The target is the antibiotic biosynthesis monooxygenase from Rhodovarius.

Target sequence: MPVLVLVELRLKPTKRQEIMASVPAFEAATRQEAGCLAFDVMYSSTDVDLMCSVGRWKDRMSAQAHQEADHTVAMIDVALEHGTDAPRFTVVDVG

Starting minibinder sequence: KVEEIFRIMQKHLMEAAEELAEGRDVKISYYPYISITGNPAFKIEAERKGRALSVKRAIPKDIEEEEIEEEVKKEVEKAKEALKEWLERI

This is the structural model for those sequences.
Amino acid sequence: MPVLVLVELRLKPTKRQEIMASVPAFEAATRQEAGCLAFDVMYSSTDVDLMCSVGRWKDRMSAQAHQEADHTVAMIDVALEHGTDAPRFTVVDVG
Amino acid sequence: KVEEIFRIMQKHLMEAAEELAEGRDVKISYYPYISITGNPAFKIEAERKGRALSVKRAIPKDIEEEEIEEEVKKEVEKAKEALKEWLERI
Repeated sequence: MPVLVLVELRLKPTKRQEIMASVPAFEAATRQEAGCLAFDVMYSSTDVDLMCSVGRWKDRMSAQAHQEADHTVAMIDVALEHGTDAPRFTVVDVG
Repeated sequence: KVEEIFRIMQKHLMEAAEELAEGRDVKISYYPYISITGNPAFKIEAERKGRALSVKRAIPKDIEEEEIEEEVKKEVEKAKEALKEWLERI
């Protein structure tokens, strides 16, 4: 089952630049994971604190392995420390 | 401790969301939060053809560390089954 996973996070303004600076390395590491078909972090053009990621995964095992990867755990820890609200996840079967 | 609970929630919620979404024309969304009484909690929602059901569950903030995984798994399973049942009716 190919899955699409959307993650939405509102950043604290004082931490926004720090989080954004870590994004390219996070994207690069994620794109190298087995089963990652696409992964991008995007920002709202009108809401500077709104960040989202869109990942497309070959199967649910690949999406689950991503959640356990060191780079993901590190990013989740940063998001929990610096997010205004907890991240919101959306999951859709796109097969 | 709360961060640990949320991390374990995320793992089980993602797994549940993927299972609910598999083979269905449905959008599954979830997020953790802190309840008004200070307990780590989550909301998980299924939406199909303009109809939606949300389920909210909480984990006691004073839970023993060694019980966190089992309690989170149990509460996520309850929410998953409620949503699955609803999806089968509509």

All structures and effects on binding described here are computed, not measured: they reflect how a structure prediction model judges the interface.

## Round 1: K11Q + M14H

Both replacements fall in the binder's first helix. K11 only grazes target Q64 and E68, while M14 packs against target V5, Q67, F89 and V91. One would expect K11Q + M14H to bind more weakly than the starting design, which remains the template, the best design so far.

The variant cannot be placed on the target with confidence. A polar histidine ring probably suits this largely hydrophobic patch less well than flexible methionine, though K11Q may also contribute.

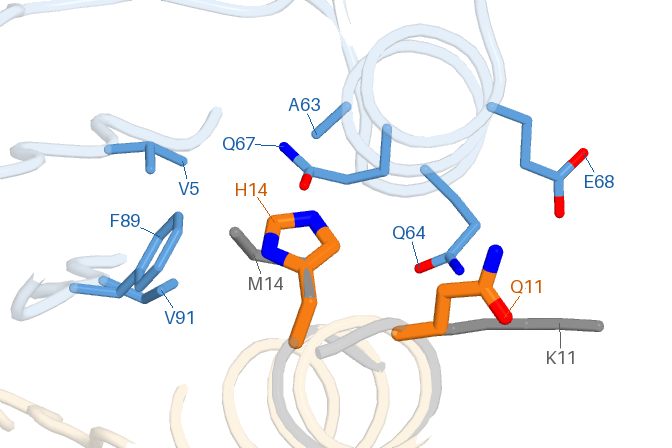
K11Q + M14H overlaid on the template's pose near target V5, Q64, Q67, F89 and V91, with old side chains gray, new ones orange and target residues blue. Throughout, dashed lines are the polar contacts of just the one model drawn; only those that persist from model to model count as bonds in the text.

## Round 2: Q10K + Y31D

Binder Q10, in the first helix, hydrogen-bonds to target Q67 and touches F89. Y31, in the binder's first strand, rests against target R88. With Q10K + Y31D, the complex is predicted to form less readily, and the template stays.

No reliable pose emerges. Aspartate might seem a natural partner for arginine, but it gives up tyrosine's broad packing surface, while lysine brings a charge beside target F89. Either could account for the loss.

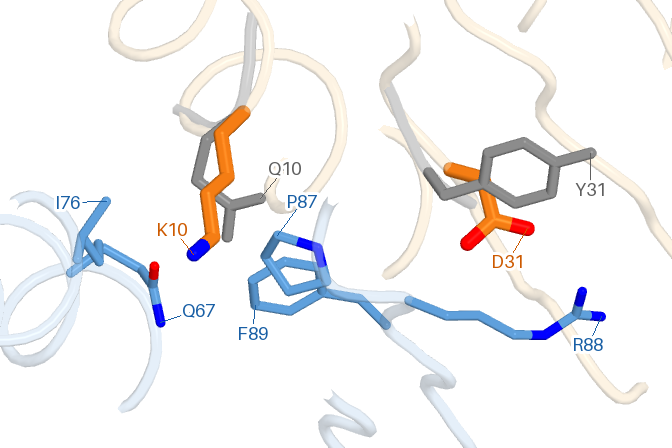
Q10K + Y31D overlaid on the template's pose near target Q67, R88 and F89.

## Round 3: E18R + V26L

On the binder, helix residue E18 lies against target R60, and loop residue V26 brushes target V91 and V92. Computationally, E18R + V26L binds less favorably than the template and is set aside.

Its placement is uncertain. Repulsion between the new arginine and target R60 is a plausible cause, although the larger leucine could also disturb the loop.

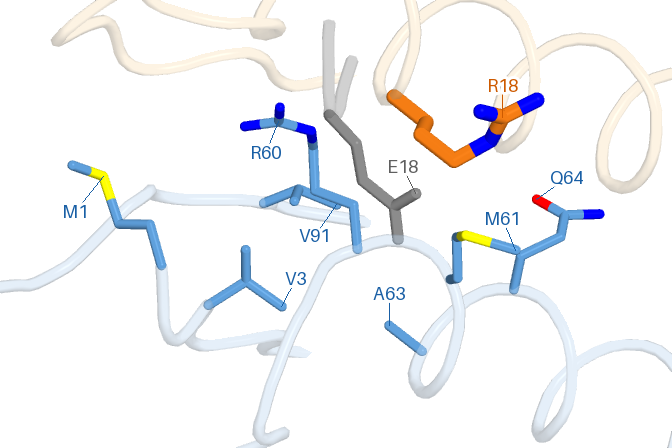
E18R with target M1, R60, A63 and Q64.

## Round 4: K1M + E19D

Binder K1 has no lasting contact with the target, and helix residue E19 only just reaches target R60. The predicted effect of K1M + E19D on binding is a large improvement, and this variant becomes the template.

Binder D19 and E18 both now form salt bridges with target R60, while the new methionine still has no steady partner. Binder M14 trades target F89 and V91 for A63, and binder E3 comes near the like-charged target D77. Better charge pairing around R60 may help, but neither replacement is tested alone here, so the credit cannot be assigned.

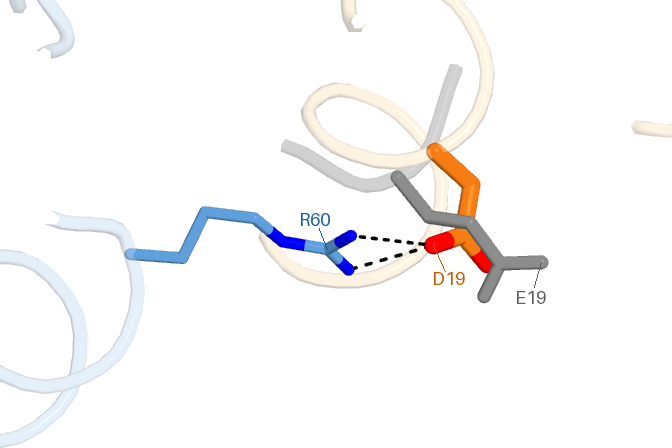
E19D with target R60.

## Round 5: E22D + Y30F

Binder loop residue E22 touches target M1 and forms a salt bridge with R60. Binder strand residue Y30 meets target F89 through both packing and a backbone hydrogen bond. Benchmarked against the template, E22D + Y30F ranks lower for predicted binding and is dropped.

Both positions keep their contacts, but D22 now sits near target D93. Binder E18 loses its salt bridge, and M14 returns to its earlier partners. Repulsion between the aspartates may explain the decline, though loss of the tyrosine hydroxyl could matter too.

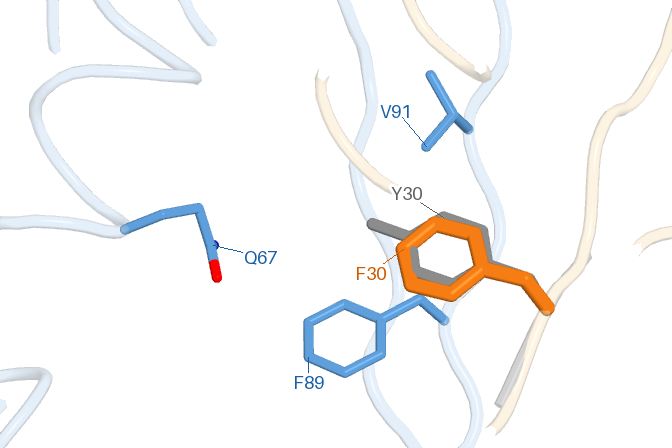
Y30F with target Q67, F89 and V91.

## Round 6: I28V + P32N

In the binder's strand, I28 makes a backbone hydrogen bond with target V91, and P32 leans on target A86. One would expect I28V + P32N to bind far more weakly than the template, so it is discarded.

There is no dependable pose to inspect. Valine removes some hydrophobic bulk and asparagine removes proline's backbone restraint, so either might unsettle the strand that pairs with the target.

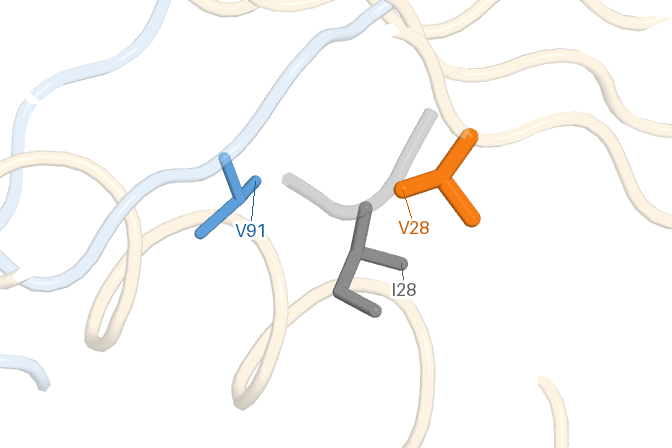
I28V overlaid on the template's pose beside target V91.

## Round 7: R7K + Q10L

In the template's helix, R7 forms a salt bridge with target D77, and Q10 contacts target F89. After R7K + Q10L, the complex is expected to form less readily, and the template is unchanged.

K7 keeps the salt bridge and adds packing against target I76, while L10 still touches F89. Binder E18 loses contact with target M1, but binder E3 moves away from the like-charged D77. These mixed changes do not clearly explain the result.

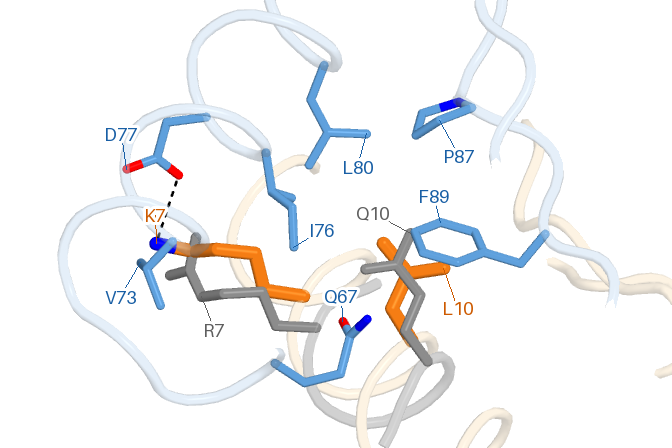
R7K + Q10L with target Q67, I76, D77 and F89.

## Round 8: E18M

Binder E18 now packs against target M1, R60 and Q64, with a salt bridge to R60 and a hydrogen bond to Q64. Computationally, E18M binds more favorably than the template and takes its place.

M18 keeps the same packing partners without either polar bond. Binder K11 gains a backbone hydrogen bond with target Q64, and binder M14 loses target A63. The site seems to reward nonpolar packing, perhaps because glutamate's bonds do not repay the cost of stripping water from its charge.

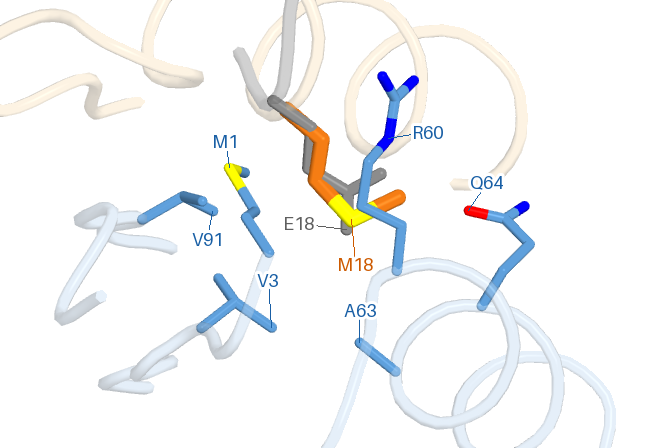
E18M with target M1, V3, R60 and Q64.

## Round 9: V26A

V26, in the binder loop leading into the strand, makes only glancing contact with target V91 and V92. Judged against the template, the modelled effect of V26A is an improvement in binding, and it is carried forward.

A26 touches the same residues just as lightly, so the contacts offer no explanation. A smaller side chain may let the loop settle more easily, which would also fit the decline in the round containing V26L.

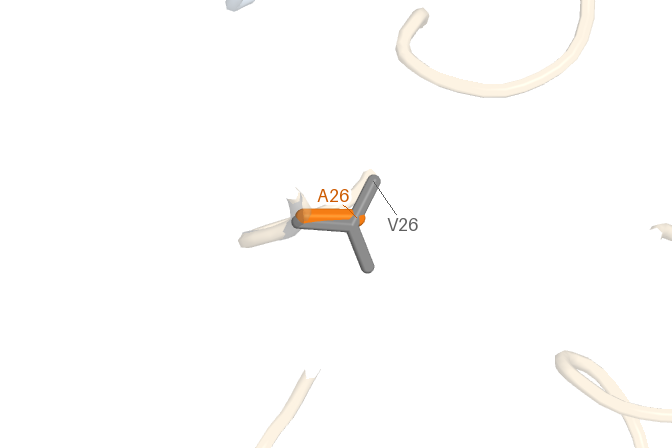
V26A, with no target residue near enough to be drawn.

## Round 10: K27L

Binder strand residue K27 lies across target T90 and V92. Set against the template, K27L ranks far lower for predicted binding and is not kept.

The model finds no convincing arrangement for the complex. Lysine may suit this position because its slender chain can pack on the target's strand while its charged tip stays in water, a combination that branched, nonpolar leucine cannot offer.

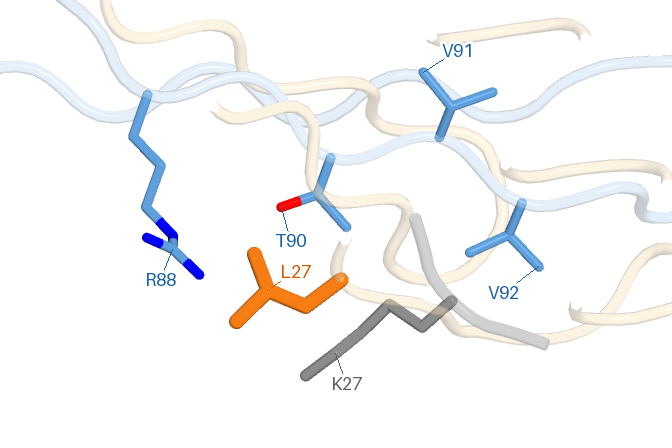
K27L overlaid on the template's pose near target T90 and V92.

## Round 11: D19A

Binder D19 forms a salt bridge from the helix to target R60. One would expect D19A to bind about as tightly as the template, which keeps its aspartate.

A19 scarcely reaches R60, and binder M18 gains contact with target V3. The salt bridge therefore appears dispensable in this background, a reason for caution in crediting it with the gain in round 4.

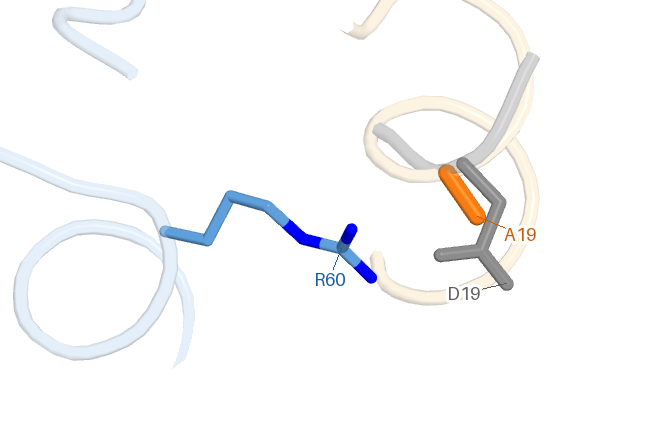
D19A with target R60.

## Round 12: I28M

Binder I28 pairs with target V91, backbone to backbone. With I28M, the complex is predicted to form far less readily, so isoleucine stays.

No trustworthy pose results. Methionine has the same backbone groups, which suggests that side-chain shape helps hold the strand in position. Branching near the backbone may not be enough either, since valine has it and fares poorly, albeit alongside P32N.

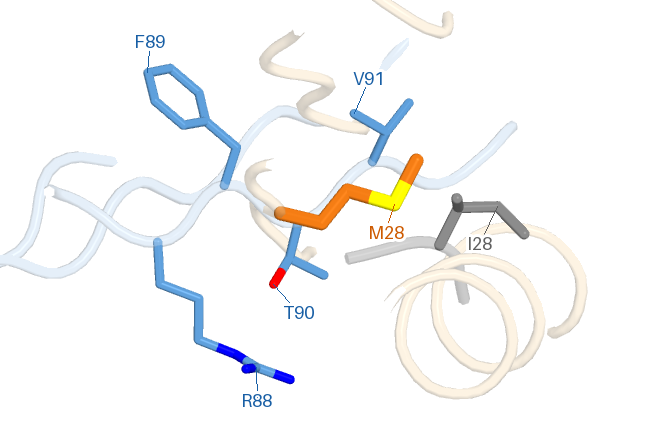
I28M overlaid on the template's pose near target F89, T90 and V91.

## Round 13: A17F + Y30W

Binder helix residue A17 sits against target V91, while strand residue Y30 packs and pairs with target F89. Computationally, A17F + Y30W binds far less favorably than the template and is set aside.

F17 has no steady target contact, whereas W30 keeps the F89 interactions and also reaches V91. Binder M18 exchanges target M1 for A63, and binder Q10 and S29 gain contacts with target Q67 and T90, respectively. The larger rings may crowd the space between helix and strand, though their effects cannot be separated.

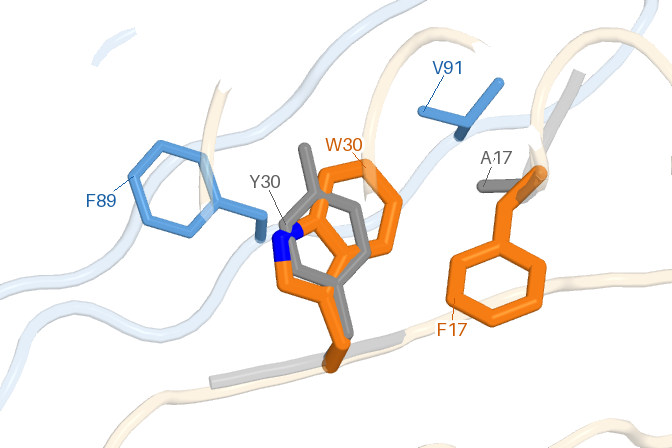
A17F + Y30W with target F89 and V91.

## Round 14: Q10I + S29T

Binder Q10 touches target F89 from the helix, and S29 hydrogen-bonds to target T90 from the strand. The predicted effect of Q10I + S29T is improved binding, and the variant becomes the template.

I10 packs against target I76 as well as F89. T29 retains the hydrogen bond and adds contact with target R88. Both plausibly add useful nonpolar surface, but neither is isolated. The decline with R7K + Q10L warns that a hydrophobic residue at position 10 does not guarantee a gain.

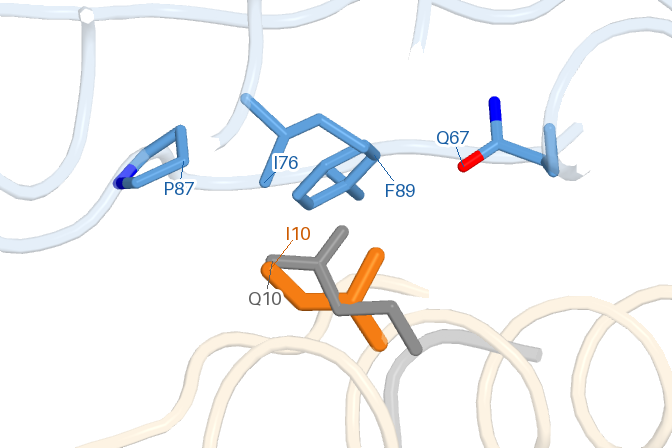
Q10I with target Q67, I76, P87 and F89.

## Round 15: M18L

Binder helix residue M18 nestles against target M1, R60 and Q64. Benchmarked against the template, M18L ranks about equally for predicted binding, and methionine is retained.

L18 keeps R60 and Q64 and exchanges target M1 for V3 and A63. Binder E15 gains a backbone hydrogen bond with target Q64. The site apparently accepts nonpolar side chains of similar size but different shape.

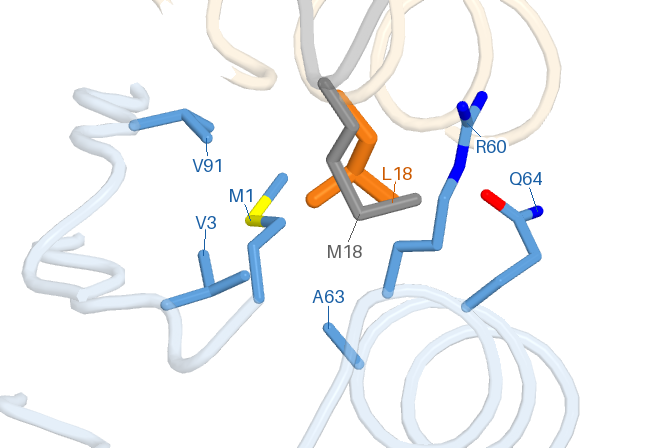
M18L with target M1, V3, R60, A63 and Q64.

## Round 16: E22D + K27P

Binder E22 touches target M1 and pairs its charge with R60, while binder K27 covers target T90 and V92. One would expect E22D + K27P to bind far more weakly, and the template stands.

The variant has no well-defined pose. Proline lacks a backbone NH and tends to disrupt strands, and position 27 has already proved sensitive. E22D may share the responsibility, since it also appears in the decline of round 5.

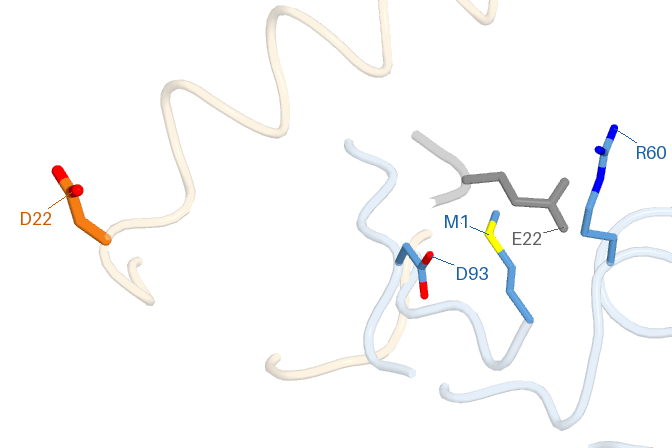
E22D overlaid on the template's pose near target M1, R60 and D93.

## What this target wants from a binder

The best design overall is that of round 14, carrying K1M + Q10I + E18M + E19D + V26A + S29T. It is predicted to bind far better than the start, with a confidently modelled interface.

Final sequence: MVEEIFRIMIKHLMEAAMDLAEGRDAKITYYPYISITGNPAFKIEAERKGRALSVKRAIPKDIEEEEIEEEVKKEVEKAKEALKEWLERI

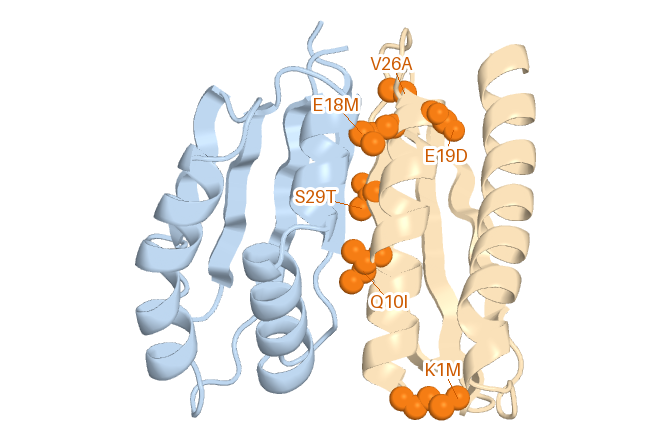
The final complex, with the target pale blue, the binder pale orange and side chains that differ from the start as orange spheres.

The predictions favor a binder strand that pairs with target V91 and F89 through the backbones of I28 and Y30. Isoleucine at 28 and lysine at 27 have the clearest support, and a small alanine is preferred at 26. T29, Y30, Y31 and P32 add packing along the target, though their evidence comes from paired replacements.

On the binder's helix, the favored design presents nonpolar side chains: F6 against target L80 and A86, I10 against I76 and F89, M14 against V5 and V91, and a small A17 against V91. Position 18 prefers methionine or leucine, even at the cost of a salt bridge. Charges flank this face, with binder R7 meeting target D77 and binder E22 and D19 meeting target R60, although alanine serves about as well at 19.

The predictions argue most directly against K27L and I28M. With less certainty, they also discourage proline at binder position 27, larger rings at 17 and 30, histidine at 14, arginine at 18 facing target R60, and aspartate at 22 near target D93.